Student: An exposed loop tryptophan stands out at this site on magnesium-dependent phosphatase-1 from Lipomycetaceae. The target reads: MVNSDESFPKIVVFDLDYTLWQCWCDTHISPPVSRSKSDNAIVDRYGSQMAFYKDVPEILAHLKQNGIKVAAASRTCAPDVAKKMLSLLHVGGTRAIDHFEVLEIYPGSKITHFNFIQKQTGIEYHDMLFFDDETRNKEVEHRLGVKFIFVTEGVTWELYHQAIEEWRDHKKHRKSSK

The starting minibinder reads: QSLEELEEQLYDFYAQLDRLERQLREVSRSGNEEERADIRARMARVRLAIREVERRMQRAAAQ

Here is the predicted structure of the unmutated complex.
């Protein structure tokens, strides 16, 4: 009854590359990076620009406004570039990086990333929602019970709303199977 | 092309990507810029192939 927050995950975890922005930052971005003068974007040493997918800033703002924690779980081989991009991109008047409770950004299986997220936040795996563009990372759902959402064209409002419904169904079926 | 064939392709491509990711980490300190750039280029090609297979799998599942 006081479980109205069962209708929402306690933390949303995002992959970065091709989930929040349309690049592989260890491949397509050549540091140093700086903030664009005119847009919510970064510019690399060769003048290439990169921004969040269109809906991402509003979704991050929505999550913060509603007290839903946010974490990053990325396998990139360029963690410093990824963190710098998050620090230069913004959500409204604040840095995007300040919207993230936890940053787990380093190579390897995301089982490790999620173990650290759980330890740092105390949030149980079944209260997490995970967006990622690579099917190999679905092992997090099979092994830990985190609800996995496959991303094809970056995170959109449509995908986010569908994901919340899928997370609610996943949590409901988990309880009924007990 | 069947879902089973697509799944096998995806498995093979992810194995290739895992190897390239390890190689990049191994040469990050001791390798030269050309070697790192070559590994990154190969990673990009494998990642593009993975995304194409995953798109085909999504279309097949929607049928």
């Amino acid at each position: 009854m006081v479980n109205s927050d069962e209708s929402f995950p306690k933390i949303v975890v995002f992959d970065l590359d091709y989930t929040l922005w349309q690049c592989w930052c260890d491949t397509h971005i050549s540091p140093p990076v700086s903030r664009s003068k005119s847009d919510n974007a970064i510019v690399d040493r060769y003048g290439s620009q990169m921004a969040f997918y269109k809906d991402v800033p509003e979704i991050l703002a929505h999550l913060k406004q509603n007290g839903i924690k946010v974490a990053a779980a990325s396998r990139t081989c360029a963690p410093d570039v990824a963190k710098k991009m998050l620090s230069l991109l913004h959500v409204g008047g604040t840095r995007a990086i300040d919207h993230f409770e936890v940053l787990e950004i380093y190579p390897g299986s995301k089982i490790t990333h999620f173990n650290f997220i759980q330890k740092q936040t105390g949030i149980e795996y079944h209260d997490m929602l995970f967006f990622d563009d690579e099917t190999r990372n679905k092992e997090v759902e099979h092994r830990l019970g985190v609800k996995f959402i496959f991303v094809t064209e970056g995170v959109t409002w449509e995908l986010y709303h569908q994901a919340i419904e899928e997370w609610r169904d996943h949590k409901k079926h988990r309880k009924s199977s007990k | 092309q069947s879902l089973e064939e697509l799944e096998e392709q995806l498995y093979d491509f992810y194995a290739q990507l895992d190897r390239l990711e390890r190689q990049l980490r191994e040469v990050s300190r001791s390798g030269n810029e050309e070697e790192r750039a070559d590994i990154r280029a190969r990673m990009a090609r494998v990642r593009l192939a993975i995304r194409e297979v995953e798109r085909r799998m999504q279309r097949a599942a929607a049928q």

Tutor: That tryptophan is the target's W24, near the acidic D26 and D133. The binder's second helix lies across it and reaches T135 and F150, while the first faces C77, E134 and R136. All structures and outcomes here are computed, not measured.

Student: Does the binder's R47Q mutant retain less affinity than the starting design, our first parent?

Tutor: Yes, far less is predicted. R47, on the second helix, rests against the target's W24, forms a salt bridge with D26 and hydrogen-bonds to T27. Glutamine is shorter and uncharged, and the mutant cannot be placed reliably.

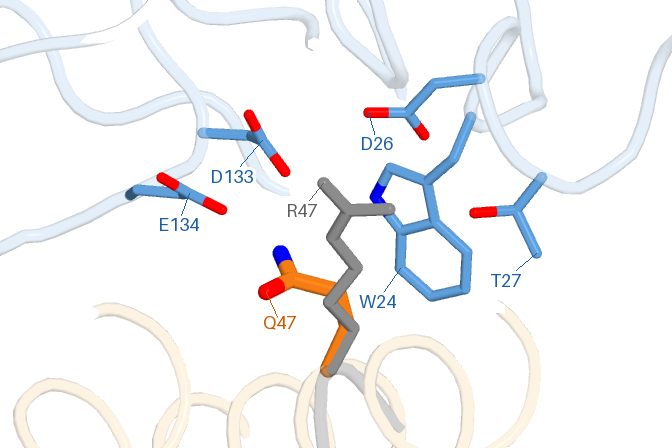
R47Q overlaid on the parent's pose near W24, D26 and T27, with the old side chain gray, the new one orange and target residues blue. The close-ups each come from a single predicted structure, whose polar contacts are dashed; some don't hold up in repeat predictions, and the text doesn't count them.

Student: Is binding diminished with Y14W and L48Q?

Tutor: Yes, diminished in the prediction. On the first helix, tryptophan keeps tyrosine's contacts with the target's E134 and R136, but bonds to T135's side chain instead of its backbone. Glutamine 48 still meets W24, and the binder's R51 loses its hydrogen bond to the target's T152 backbone. Either mutation could be responsible.

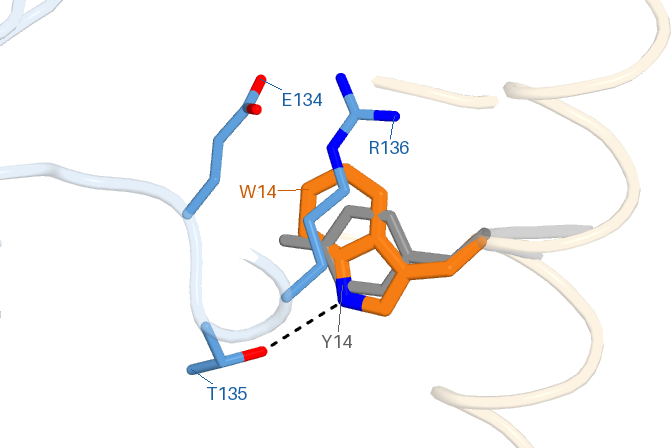
Y14W beside the target's E134, T135 and R136.

Student: Would R47G make the binder better?

Tutor: Probably not; it looks far worse. Glycine leaves no side chain to reach the target's W24, D26 or T27, and no dependable pose emerges.

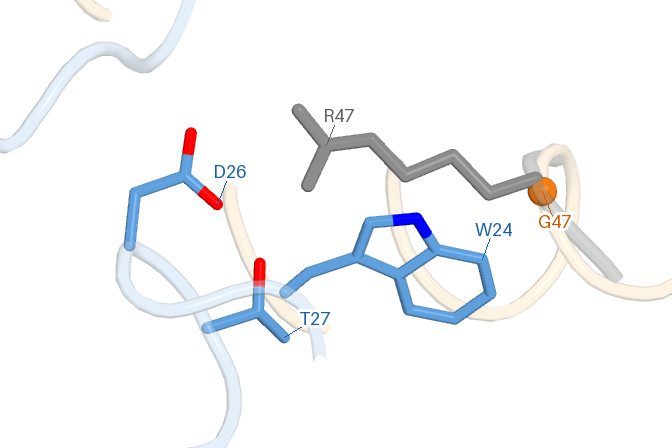
R47G overlaid on the parent's pose near the target's W24, D26 and T27.

Student: Is binding better after Y14F, or not?

Tutor: Not. It's predicted to be worse. The ring still lies against the target's E134 and R136, but the hydrogen bond to T135's backbone goes, suggesting that tyrosine's hydroxyl matters.

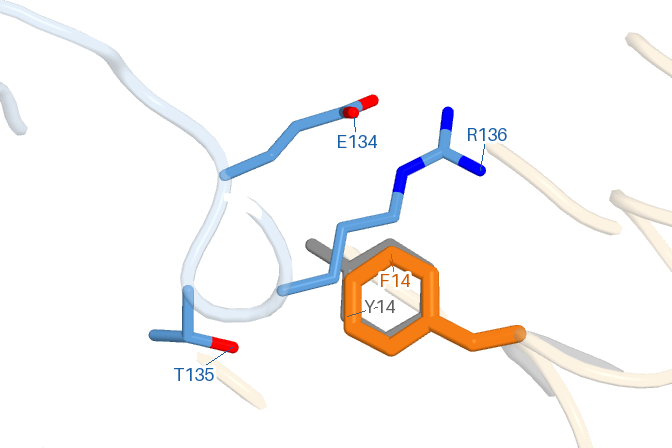
Y14F beside the target's E134, T135 and R136.

Student: Do A44I and E54N strengthen binding?

Tutor: Yes, in the model, and this becomes the parent. Both are on the second helix. Alanine only grazes the target's W24 and T27, whereas isoleucine settles against T27 and H28. Asparagine keeps glutamate's hydrogen bonds to T135 and its contact with F150, without the charge.

Elsewhere in the binder, M43 gains contact with T27, Y14 switches its hydrogen bond to E134, and D18 loses its salt bridges to R75 and R136. Neither mutation can be credited alone.

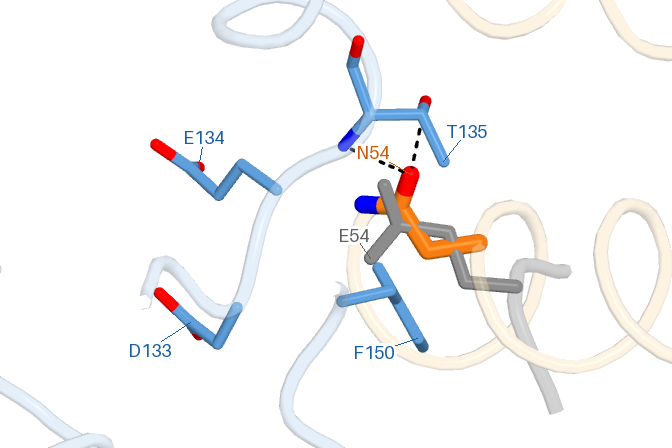
E54N among the target's D133, E134, T135 and F150.

Student: Does the M57H mutant retain less affinity than this parent?

Tutor: No, it is predicted to hold more, and it is carried forward. Methionine, late in the second helix, hardly reaches the target's T135. Histidine presses against it and adds a hydrogen bond, which plausibly outweighs the binder's N54 losing some contact there.

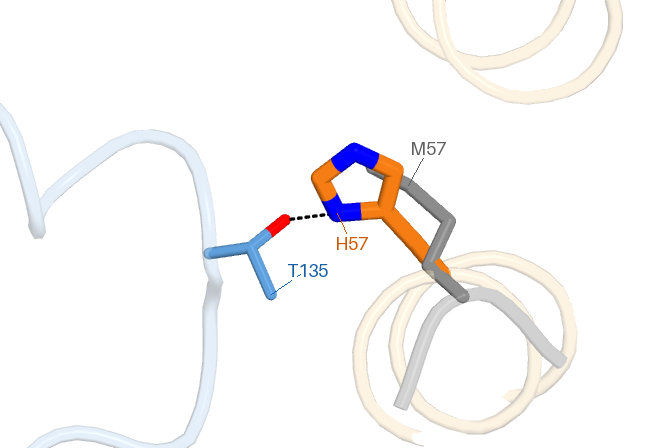
M57H beside the target's T135.

Student: Is binding diminished with F13Y and E21A?

Tutor: No, it is modelled as about the same, so the parent stays. Neither ring at 13 makes lasting contact. At 21, also on the first helix, alanine removes a negative charge near the target's D26 but gives up most contact with C77. Those effects may cancel.

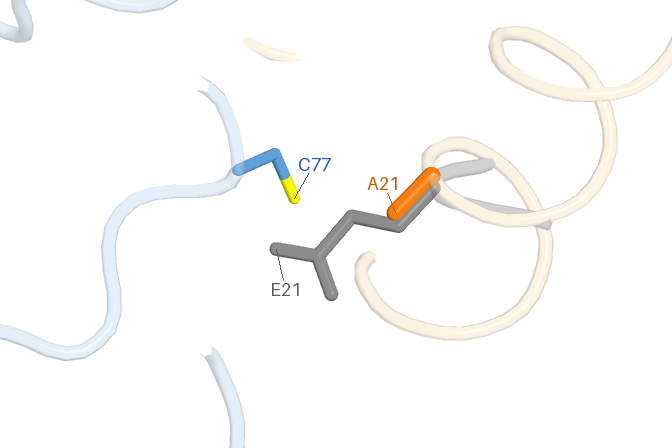
E21A beside the target's C77.

Student: Would L48I with R51H make the binder better?

Tutor: Probably not; it looks worse. Isoleucine meets the target's W24 as leucine does. R51, mid-way along the interface of the second helix, lies against Y18 and W24, forms salt bridges with D133 and E153, and bonds to T152's backbone. Histidine only skims this region, making it the likelier cause.

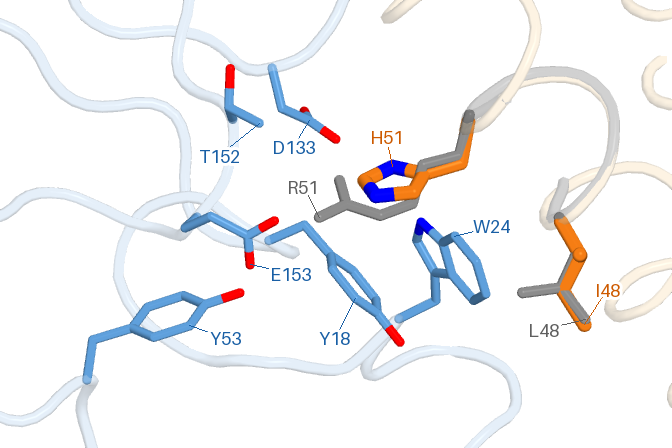
R51H and L48I near the target's Y18, W24, D133, T152 and E153.

Student: Is binding better after Q58M, or not?

Tutor: Not better; the prediction is essentially unchanged. Near the second helix's end, methionine keeps glutamine's contact with the target's F150 and adds T135, which the binder's N54 also touches more fully. The extra contact brings no evident gain, and the parent stays.

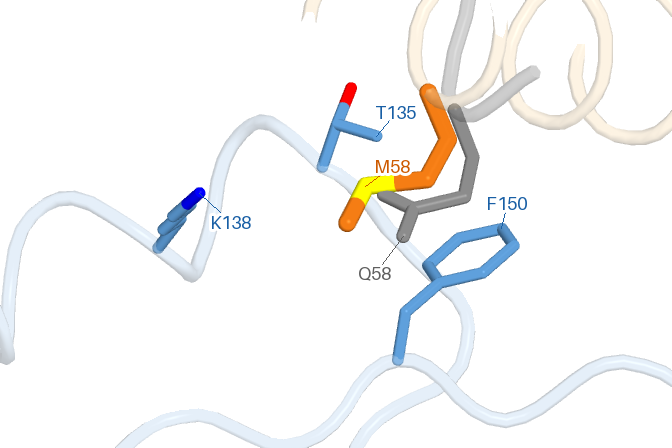
Q58M near the target's T135 and F150.

Student: Does R51F strengthen binding?

Tutor: No, predicted binding gets much weaker. Phenylalanine still meets the target's Y18 and W24, but cannot pair with D133 and E153 or bond to T152. The binder shifts, and its R47 loses the bond to T27. Covering the aromatic rings is apparently insufficient without arginine's charged tip.

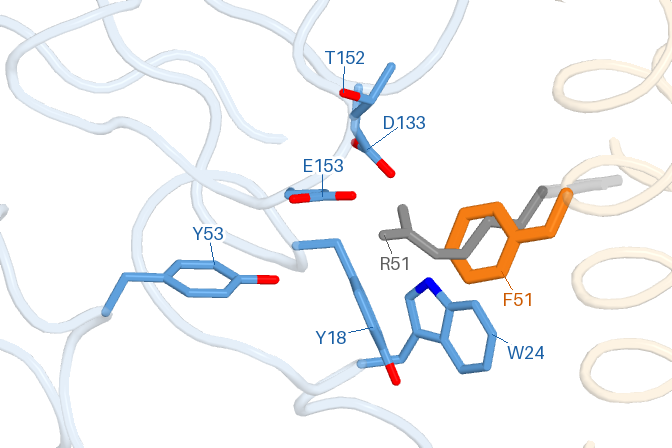
R51F among the target's Y18, W24, D133, T152 and E153.

Student: Does the E21F mutant retain less affinity?

Tutor: No, it is expected to retain about the same, and is not kept. Phenylalanine removes the charge and touches the target's D26 and C77, while the binder's R40 loses contact with T27. Relieving the repulsion seems not to be enough by itself.

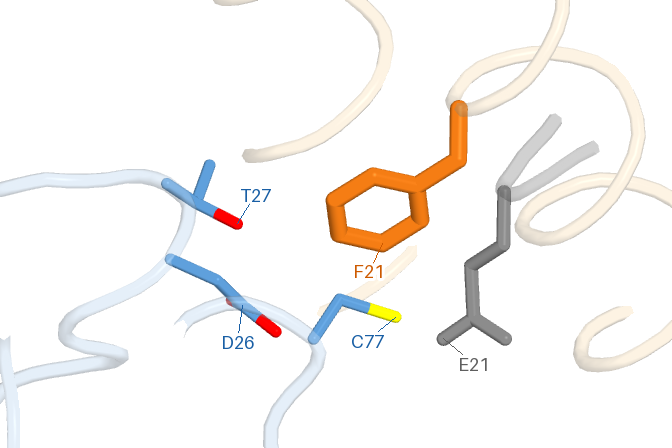
E21F near the target's D26, T27 and C77.

Student: Is binding diminished with Y14E and Q58V?

Tutor: Yes, greatly, by prediction. Glutamate bonds to the target's T135 and R136 backbone, but loses tyrosine's hold on E134, whose charge it shares. Valine scarcely reaches F150. The binder's D18 and E21 gain salt bridges while R47 and N54 lose hydrogen bonds, and the blame cannot be divided between the mutations.

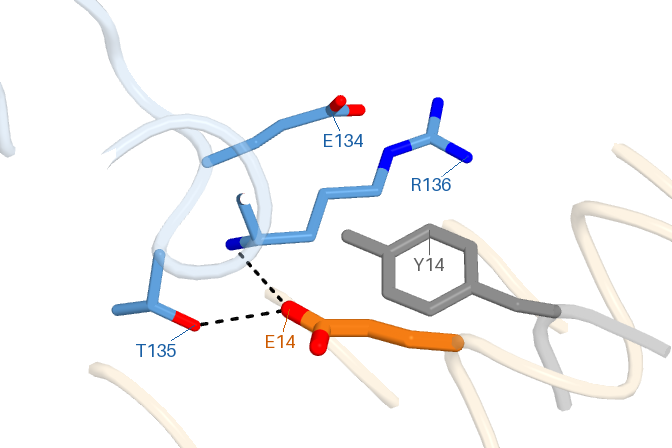
Y14E beside the target's E134, T135 and R136.

Student: Would M43S with R55E make the binder better?

Tutor: Probably not; it looks far worse. On the second helix, serine gives up methionine's contact with the target's T27. R55 only brushes F150, T152 and E153, and glutamate makes no lasting contact, perhaps being repelled by E153. The binder shifts, and its R40 and I44 lose contact with T27 and H28, respectively. Either mutation may contribute.

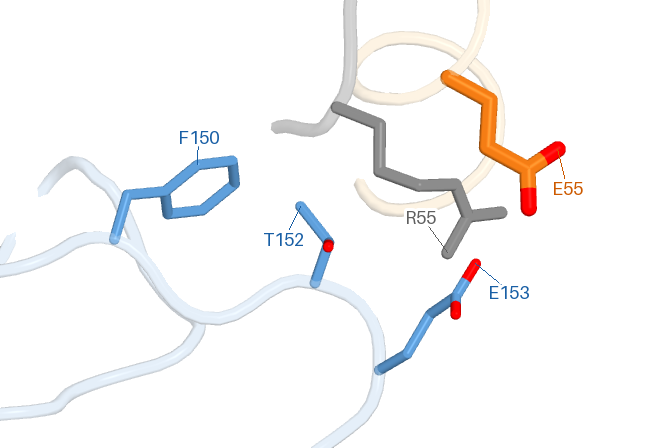
R55E near the target's F150, T152 and E153.

Student: On the current parent, is binding better after R47Q, or not?

Tutor: Not. It's computed to be far worse. Glutamine stays against the target's W24 but loses the links to D26 and T27. The binder's I44 also lets go of H28, and H57 loses its bond to T135, so R47 may steady the whole helix.

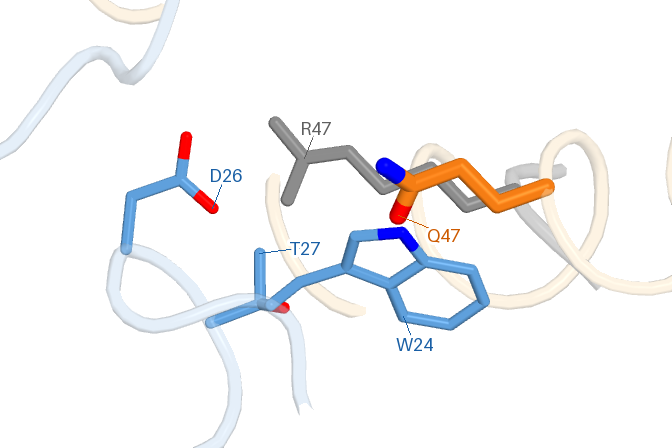
R47Q beside the target's W24, D26 and T27.

Student: Does E21I strengthen binding?

Tutor: Yes, it strengthens predicted binding and gives a new parent. Isoleucine keeps contact with the target's C77 and puts no negative charge near D26. Alanine and phenylalanine also remove that charge without a gain, so a medium-sized, branched side chain probably fits best.

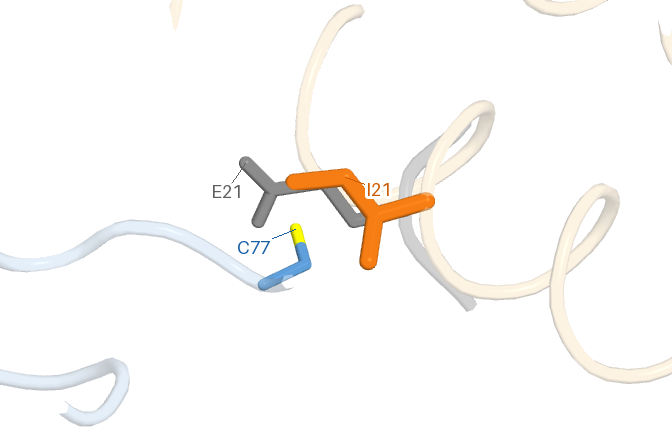
E21I beside the target's C77.

Student: Does the R40Q mutant retain less affinity?

Tutor: No, about the same is predicted, so the parent stays. Early in the second helix, glutamine touches the target's T27 as arginine does and adds a hydrogen bond to D26's backbone. A positive charge seems dispensable here.

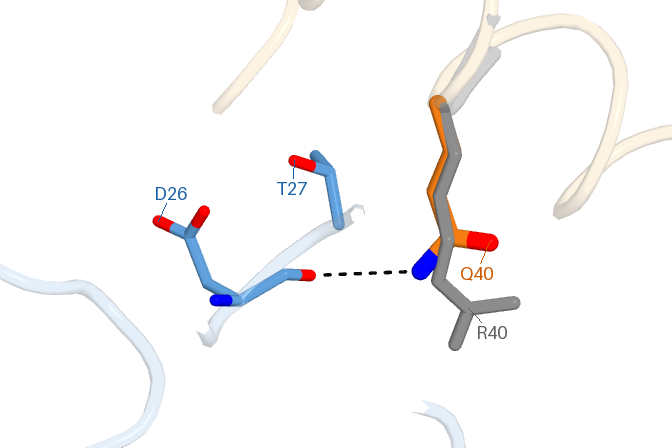
R40Q beside the target's D26 and T27.

Student: Is binding diminished with R40K and R47Q?

Tutor: Yes, sharply in the model, with no trustworthy pose. In the parent, R40 meets the target's T27, while R47 meets W24 and pairs with D26. Lysine preserves the charge at 40, and R47Q alone is very damaging in earlier parents, so it is the likely cause.

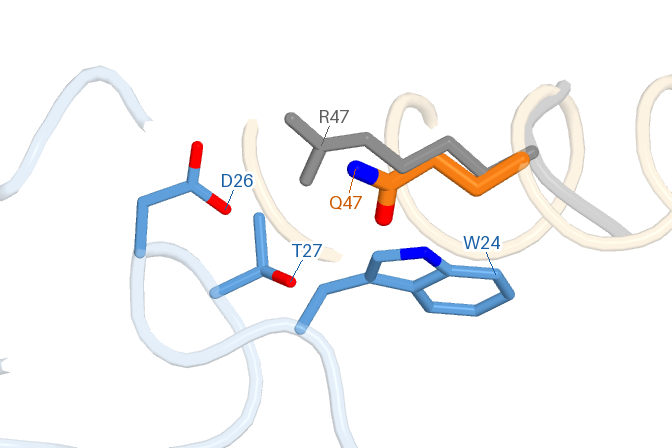
R47Q overlaid on the parent's pose near the target's W24, D26 and T27.

Student: Would R47Q with Q58A make the binder better?

Tutor: Probably not; it looks far worse, and its placement is uncertain. Glutamine cannot form the salt bridge to the target's D26, and alanine shortens the side chain that meets F150. Losing R47 could explain this alone, so we learn little about 58.

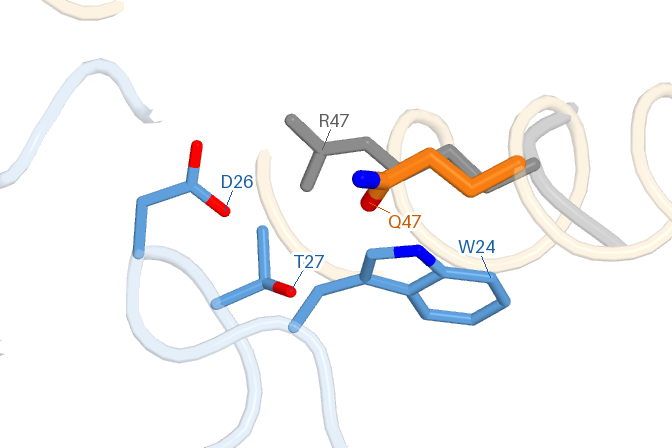
R47Q overlaid on the parent's pose beside the target's W24, D26 and T27.

Student: Which design comes out best overall?

Tutor: The one carrying E21I, A44I, E54N and M57H. It is predicted to bind far better than the start, with a confidently modelled interface. Its sequence is: QSLEELEEQLYDFYAQLDRLIRQLREVSRSGNEEERADIRARMIRVRLAIREVNRRHQRAAAQ

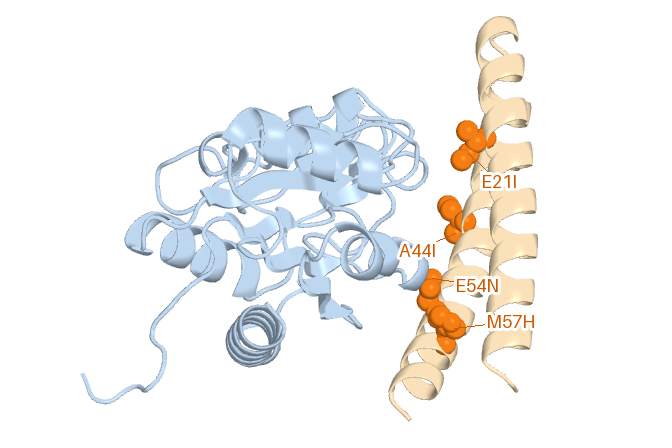
The final complex, with the target pale blue, the binder pale orange and the side chains that differ from the start as orange spheres.

Student: What does this target want from a binder?

Tutor: Above all, the predictions favor arginines at binder positions 47 and 51. Both lie against the target's W24, with R47 reaching D26 and R51 reaching D133, E153 and T152. They also favor tyrosine at 14 beside E134 and R136, isoleucine at 21 against C77, and histidine at 57 bonding to T135. Isoleucine at 44 against T27 and H28 and asparagine at 54 beside T135 are supported as a pair. Position 40 tolerates glutamine, and 58 tolerates methionine.

The predictions argue against replacing either central arginine or removing the hydroxyl at 14. Acidic residues at 14 or 55, serine at 43 and glutamine at 48 also look risky, though each appears only alongside another mutation.